# Side-chain changes in a rubrerythrin minibinder

The target is rubrerythrin from Eubacteriales, possibly a single domain of it. The site is a helical surface that mixes nonpolar patches with charged side chains.

Target sequence: MDAYDCLERAWLNAQETVRDYEMYSKRIKEGEVSQVFKKFAEDTGMQASKFRELIIKYKDEPIHPDSAINPNGENLASH

Starting 76-residue minibinder: MTLKEILRDGLEFLRELEEELKGNYDKEFLASSFRAFVYANAGGYNEEEVEEIIEKIVESEDLEEIEKKIEEVEEQ

In silico complex, binder last:
């Protein structure tokens, strides 16, 4: 299973978790517990943001394909 | 997907939550839910720019004001 499949599954699961945690935060009467779920929903959104960024990178349609993935290719233009 | 489209999807997310909660929500809940949704979908955008836009939008008092602010965002 490649990195893209793992990232996409994690991103989708994180989105479901955001929805669940936000709903739990509103349904739970204990204020301390409610606040934990609200905070963790936001934390999960931030994790999903990183997954989304990496998903885009691995599905990258390079804007500049001649230089996008070239760790040493910068010198190719001069040679 | 543009950032404005992500913001609009965030508003739709809030409307779904409002409907499920039957209006049992507050400003802090709307802000948290909107923030979490937009973060989850805005990967690849400049983080500071996204956060600045979110904070201006969530300072709203209700969903109508949120919608108005979203529609004022310039498309990119």
């Amino acid at each position: 299973m490649d990195a893209y499949d793992c990232l996409e599954r994690a991103w989708l699961n994180a989105q479901e978790t955001v929805r669940d945690y936000e709903m739990y935060s509103k349904r739970i009467k204990e204020g301390e517990v409610s606040q934990v779920f609200k905070k963790f929903a936001e934390d999960t959104g931030m994790q999903a943001s990183k997954f989304r960024e990496l998903i885009i990178k691995y599905k990258d349609e390079p804007i500049h394909p001649d230089s996008a993935i070239n760790p040493n290719g910068e010198n190719l233009a001069s040679h | 997907m543009t950032l404005k489209e992500i913001l609009r999807d965030g508003l739709e997310f809030l409307r779904e939550l409002e409907e499920e909660l039957k209006g049992n929500y507050d400003k802090e809940f709307l802000a948290s839910s909107f923030r979490a949704f937009v973060y989850a979908n805005a990967g690849g955008y400049n983080e500071e720019e996204v956060e600045e836009i979110i904070e201006k939008i969530v300072e709203s008092e209700d969903l109508e004001e949120i919608e108005k602010k979203i529609e004022e965002v310039e498309e990119q």

The binder's first helix lies against target R19 and M23, while its second runs past target V18, E22, E42, G45 and M46. All structures and effects on binding here are computed predictions, not measurements.

Each mutant is built from the best design so far, called the reference, and compared with it. Residues belong to the binder unless labelled as the target's.

## E to W at position 20, F to M at position 37

Q: What is the predicted binding outcome of these changes?

A: A reduction. In the first helix, E20 rests on target M23 and forms a salt bridge with target R27. The mutant docks differently, with W20 against target E42. Position 37, in the second helix, goes from grazing target V18 to lying on target M23 and K26. Neither change can be blamed individually.

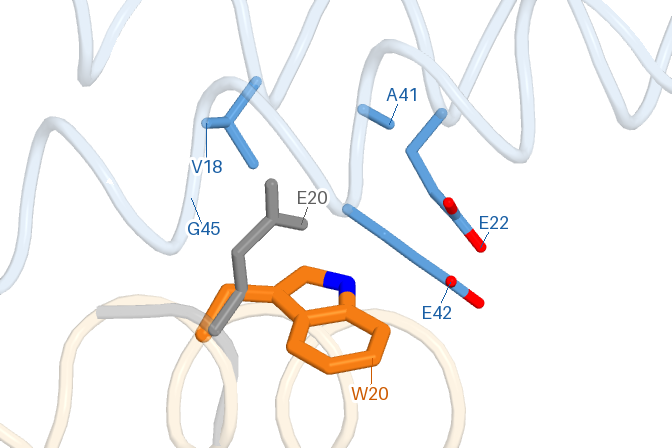
E to W at position 20 near target V18, E22 and E42, with the old binder overlaid on the new pose (old side chain gray, new orange, target blue). Here and below, any dashes link polar atoms that lie close in one sampled model; the text counts only contacts that most of the models share.

## L to D at position 21, E to Q at position 28

Q: Hypothetically, would this pair make binding worse or better?

A: Far worse, in the prediction, with no reliable docking. L21 in the first helix covers target M23 and K26, and E28 in the second pairs with target K38. A charge in a greasy contact and a lost salt bridge could both contribute.

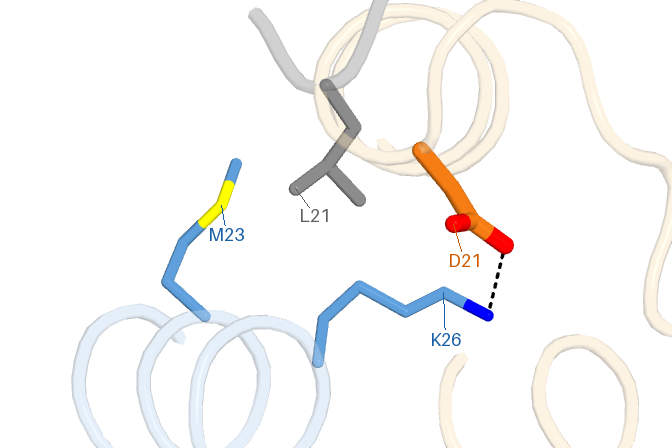
L to D at position 21, with target M23 and K26.

## N to D at position 24, S to A at position 33

Q: Should these changes be avoided?

A: No, they boost predicted binding, and this mutant becomes the reference. Loop position 24 only brushes target K26 either way. In the second helix, A33 gives up serine's hydrogen bond to target E22 but stays against it, so that bond appears dispensable.

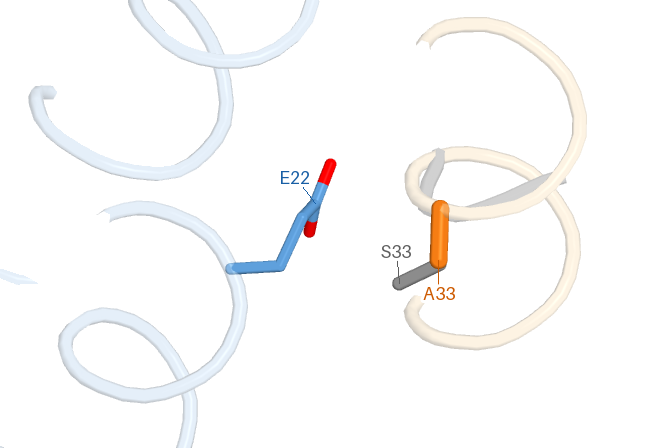
S to A at position 33, with target E22.

## L to Y at position 17

Q: Would this count as an affinity-maturing change?

A: No, predicted affinity erodes sharply. L17 fits the first helix against target R19 and M23. With tyrosine no dependable complex emerges, perhaps because the rigid ring is too large.

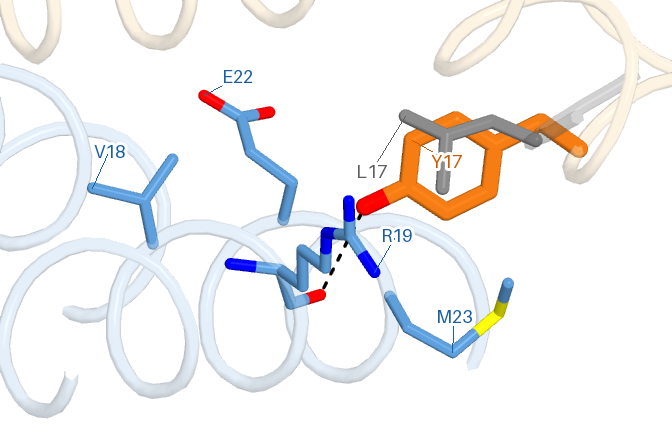
L to Y at position 17, with target V18, R19, E22 and M23.

## Y to A at position 39, G to Y at position 44

Q: How does binding fare with this pair?

A: A large reduction is predicted, and the binder's placement becomes uncertain. Y39 in the second helix covers target G45 and M46, while loop residue G44 skims target E53. Removing one ring probably sacrifices packing, and adding the other may strain the loop.

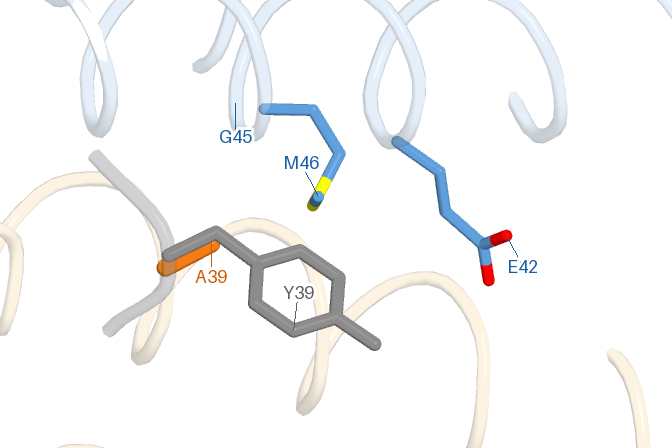
Y to A at position 39, with target E42, G45 and M46.

## A to Y at position 36, A to W at position 40

Q: Would these changes make for a better or a worse binder?

A: Much worse, as modelled, with no convincing pose. A36 sits on target V18 and E42, and A40 makes backbone hydrogen bonds with target W11 and G45. The second helix likely approaches too closely to accommodate both rings.

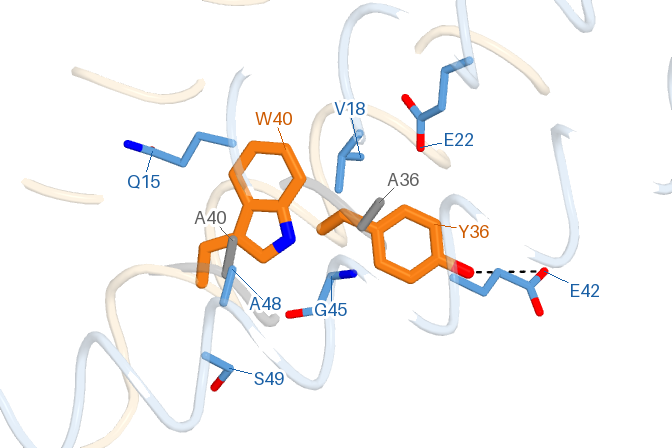
A to Y at position 36 and A to W at position 40, near target V18, E42 and G45.

## A to M at position 42

Q: Is this a change to avoid?

A: No, computed binding improves, giving a new reference. Alanine, late in the second helix, hardly reaches target S49, whereas methionine lies against target M46 and S49. A36 also gains contact with target A41. The added nonpolar packing seems to outweigh the loss of S32's packing on target E42 and Y39's backbone hydrogen bond with target S49.

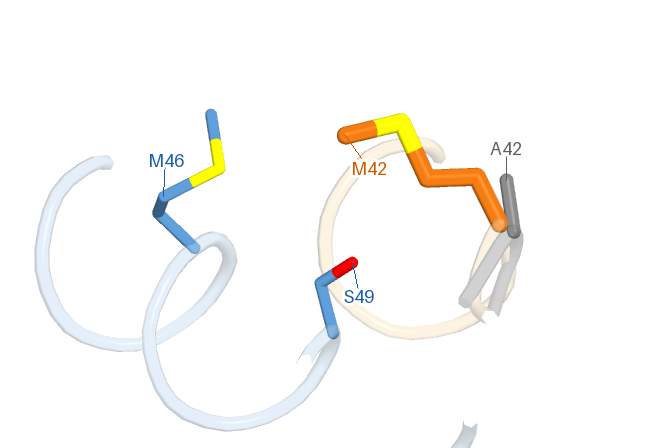
A to M at position 42, with target M46 and S49.

## Y to V at position 25, N to Q at position 41, I to V at position 70

Q: Do these changes mature affinity?

A: Yes, predicted affinity rises, and all three join the reference. Q41 in the second helix keeps asparagine's hydrogen bond to target Q15. Loop position 25 still only grazes target K26, though neighbouring D24 gains a backbone hydrogen bond with it. Position 70, in the fourth helix, has no consistent target contact. The credit cannot be divided.

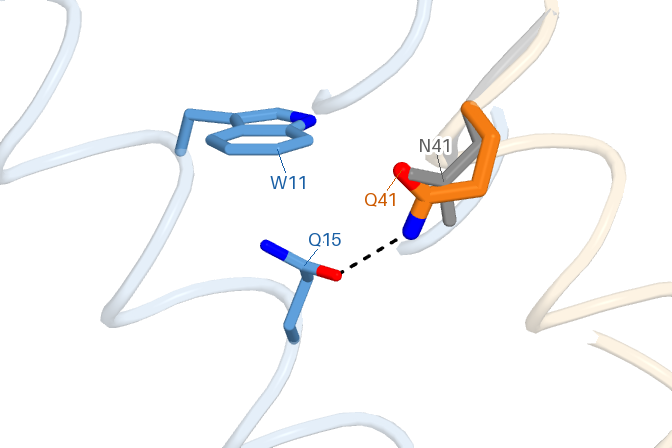
N to Q at position 41, with target W11 and Q15 and the old binder overlaid on the new pose.

## Q to A at position 41

Q: What is the binding outcome here?

A: A large predicted reduction. Alanine cannot hydrogen-bond to target Q15 and merely brushes target R52. F13 and A36 lose their packing on target R19 and V18 respectively, and F37 takes up both. The amide may therefore help hold the second helix in register.

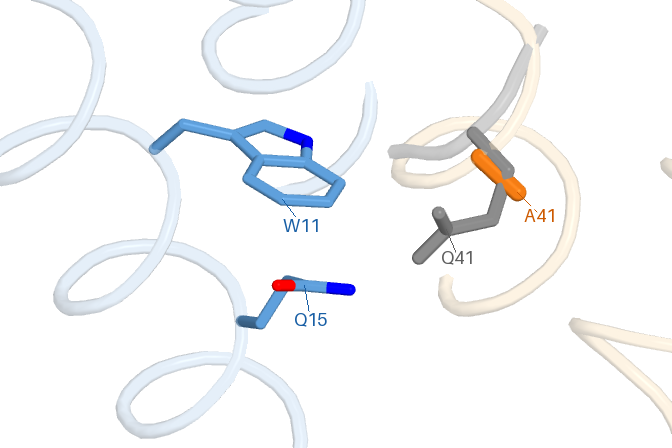
Q to A at position 41, with target W11 and Q15.

## M to R at position 42

Q: Hypothetically, would arginine bind better or worse?

A: Far worse, by computation. It trades packing on target M46 and S49 for a hydrogen bond to that serine and a salt bridge with target E53. Elsewhere, hydrogen bonds from E28 to target Q35 and from S32 to the target K38 backbone disappear, as does R35's packing on target E42. The new polar contacts apparently cannot compensate.

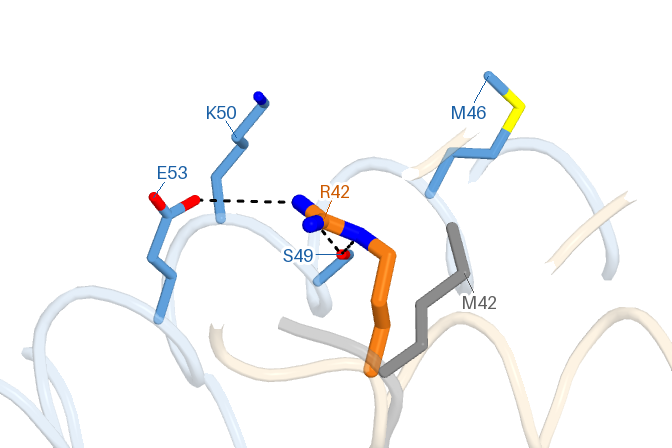
M to R at position 42, with target M46, S49, K50 and E53.

## E to Q at position 5, A to F at position 33, G to E at position 43

Q: Should this combination be avoided?

A: Yes, predicted binding drops steeply, leaving no trustworthy pose. E5 in the first helix has no regular target partner, A33 rests on target E22, and loop residue G43 skims target S49, R52, E53 and I56. Crowding by phenylalanine is plausible, as is repulsion between E43 and target E53.

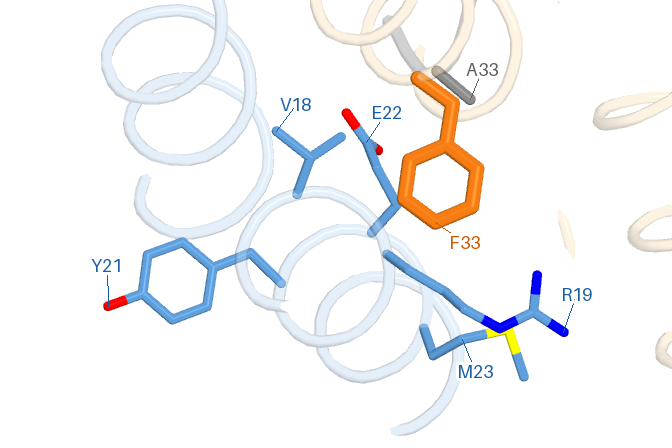
A to F at position 33, overlaid on the earlier pose near target V18, R19, E22 and M23.

## A to K at position 33

Q: Is this an affinity-maturing change?

A: No, expected affinity falls a long way, and docking becomes unreliable. Lysine could in principle pair with target E22, but alanine already touches that residue, so there is probably too little room.

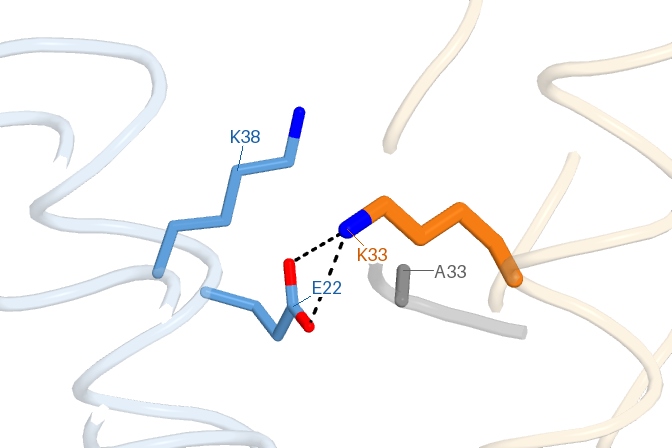
A to K at position 33, with target E22 and K38.

## D to N at position 24

Q: What does this reversal do to binding?

A: No meaningful shift is predicted, and the reference keeps D24. Asparagine loses both the salt bridge and the backbone hydrogen bond with target K26, so these loop contacts seem to add little. By inference, the earlier paired gain owes more to alanine at position 33.

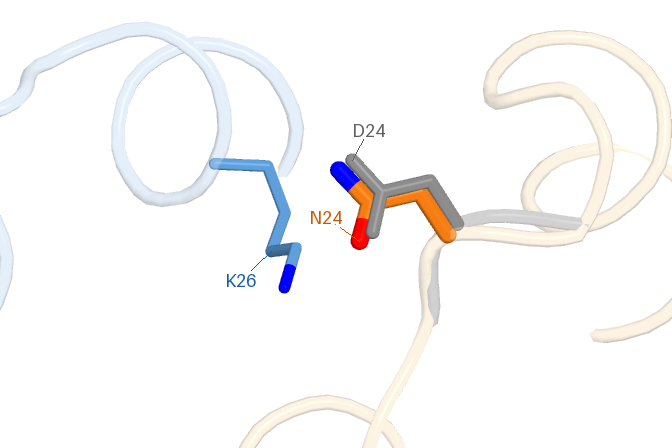
D to N at position 24, with target K26.

## L to V at position 21, S to R at position 32

Q: Would this pair leave binding better or worse?

A: Much worse in the model, which finds no secure placement. S32 in the second helix hydrogen-bonds to target E22, E42 and the K38 backbone, a niche arginine likely overfills. Valine may also fall short of leucine's reach to target M23 and K26.

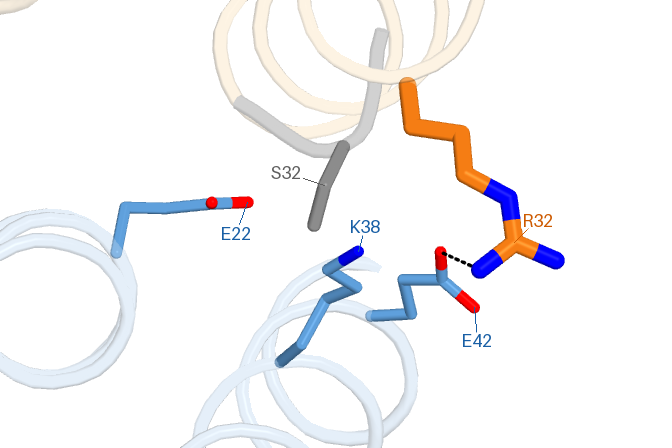
S to R at position 32, with target E22, K38 and E42.

## E to N at position 47

Q: Should a designer avoid this change?

A: Yes, computed binding drops heavily. E47 in the third helix only grazes target M46 and S49, and asparagine holds no steady contact. Farther away, E28, S32 and R35 lose the same contacts as with arginine at position 42. The local contacts do not explain so large an effect.

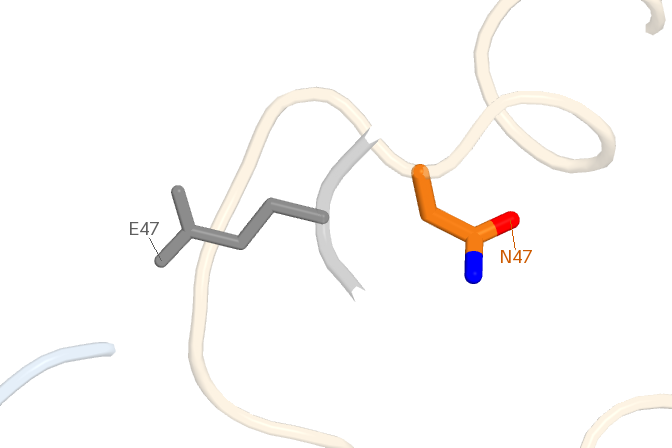
E to N at position 47, with the old binder overlaid on the new pose and no target residue close enough to draw.

## S to A at position 32, M to A at position 42

Q: Would these changes mature affinity?

A: No, they severely erode predicted affinity, and no credible complex results. They remove the hydroxyl that sits among target E22, K38 and E42, and the side chain that covers target M46. Both losses may matter, but serine's share is not isolated.

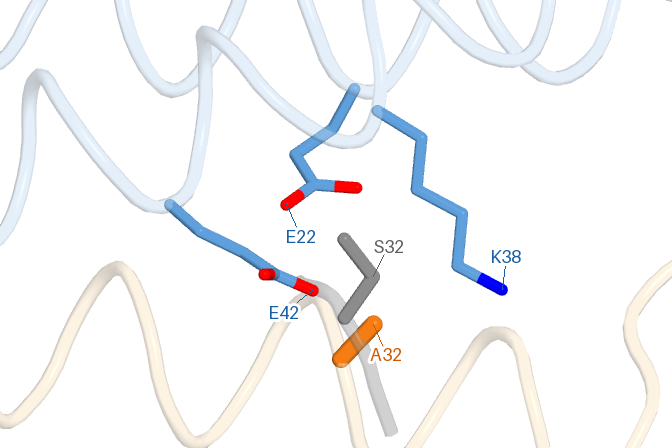
S to A at position 32, with target E22, K38 and E42.

## M to L at position 42

Q: What is the binding outcome with leucine?

A: A predicted reduction, milder than with arginine. Leucine makes a backbone hydrogen bond with target S49 but loses the packing on target M46 and S49, and the same E28, S32 and R35 contacts go again. Methionine's longer, unbranched chain probably reaches this patch better.

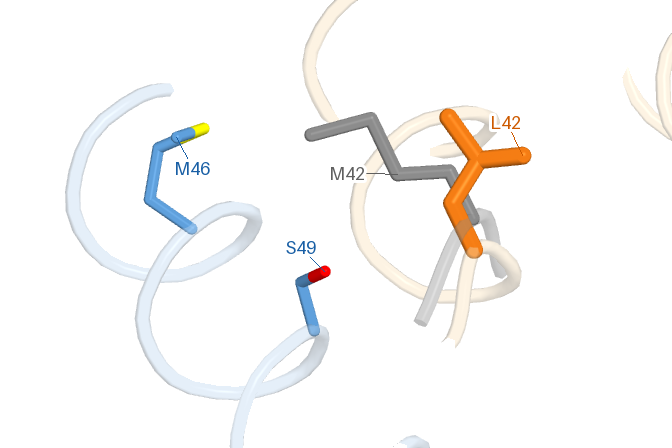
M to L at position 42, with target M46 and S49.

## The resulting design

The best design overall is: MTLKEILRDGLEFLRELEEELKGDVDKEFLASAFRAFVYAQMGGYNEEEVEEIIEKIVESEDLEEIEKKVEEVEEQ

It carries D24, V25, A33, Q41, M42 and V70. Its interface is modelled with confidence, and it is predicted to bind far better than the start.

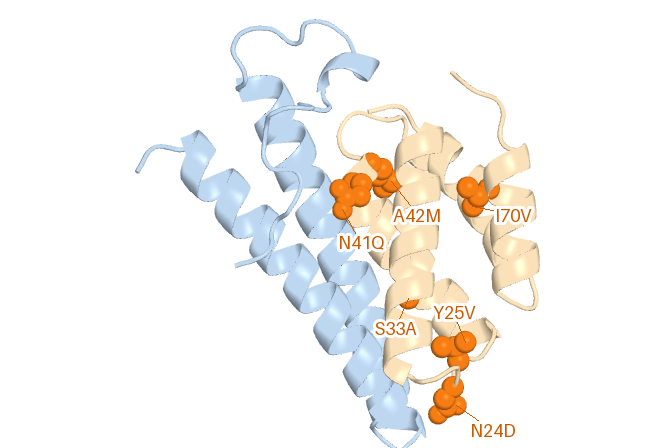
The final complex, with the target pale blue, the binder pale orange and side chains that differ from the start as orange spheres.

## What this target wants from a binder

The predictions favor a second helix that lies close to the target. The clearest preferences are a small alanine at position 33 against target E22, an amide at 41 for target Q15, and methionine at 42 on target M46. Mutants with several changes suggest, less firmly, keeping serine at 32, alanines at 36 and 40, tyrosine at 39 and the loop glycines at 43 and 44.

Elsewhere, they favor leucine at 17, and probably at 21, over target M23. They also favor glutamate at 47 despite its slight contact, while position 24 accepts aspartate or asparagine.

They argue against adding bulk where the helices meet closely, and against exchanging snug nonpolar packing for a charged side chain, even when the target offers an opposite charge nearby.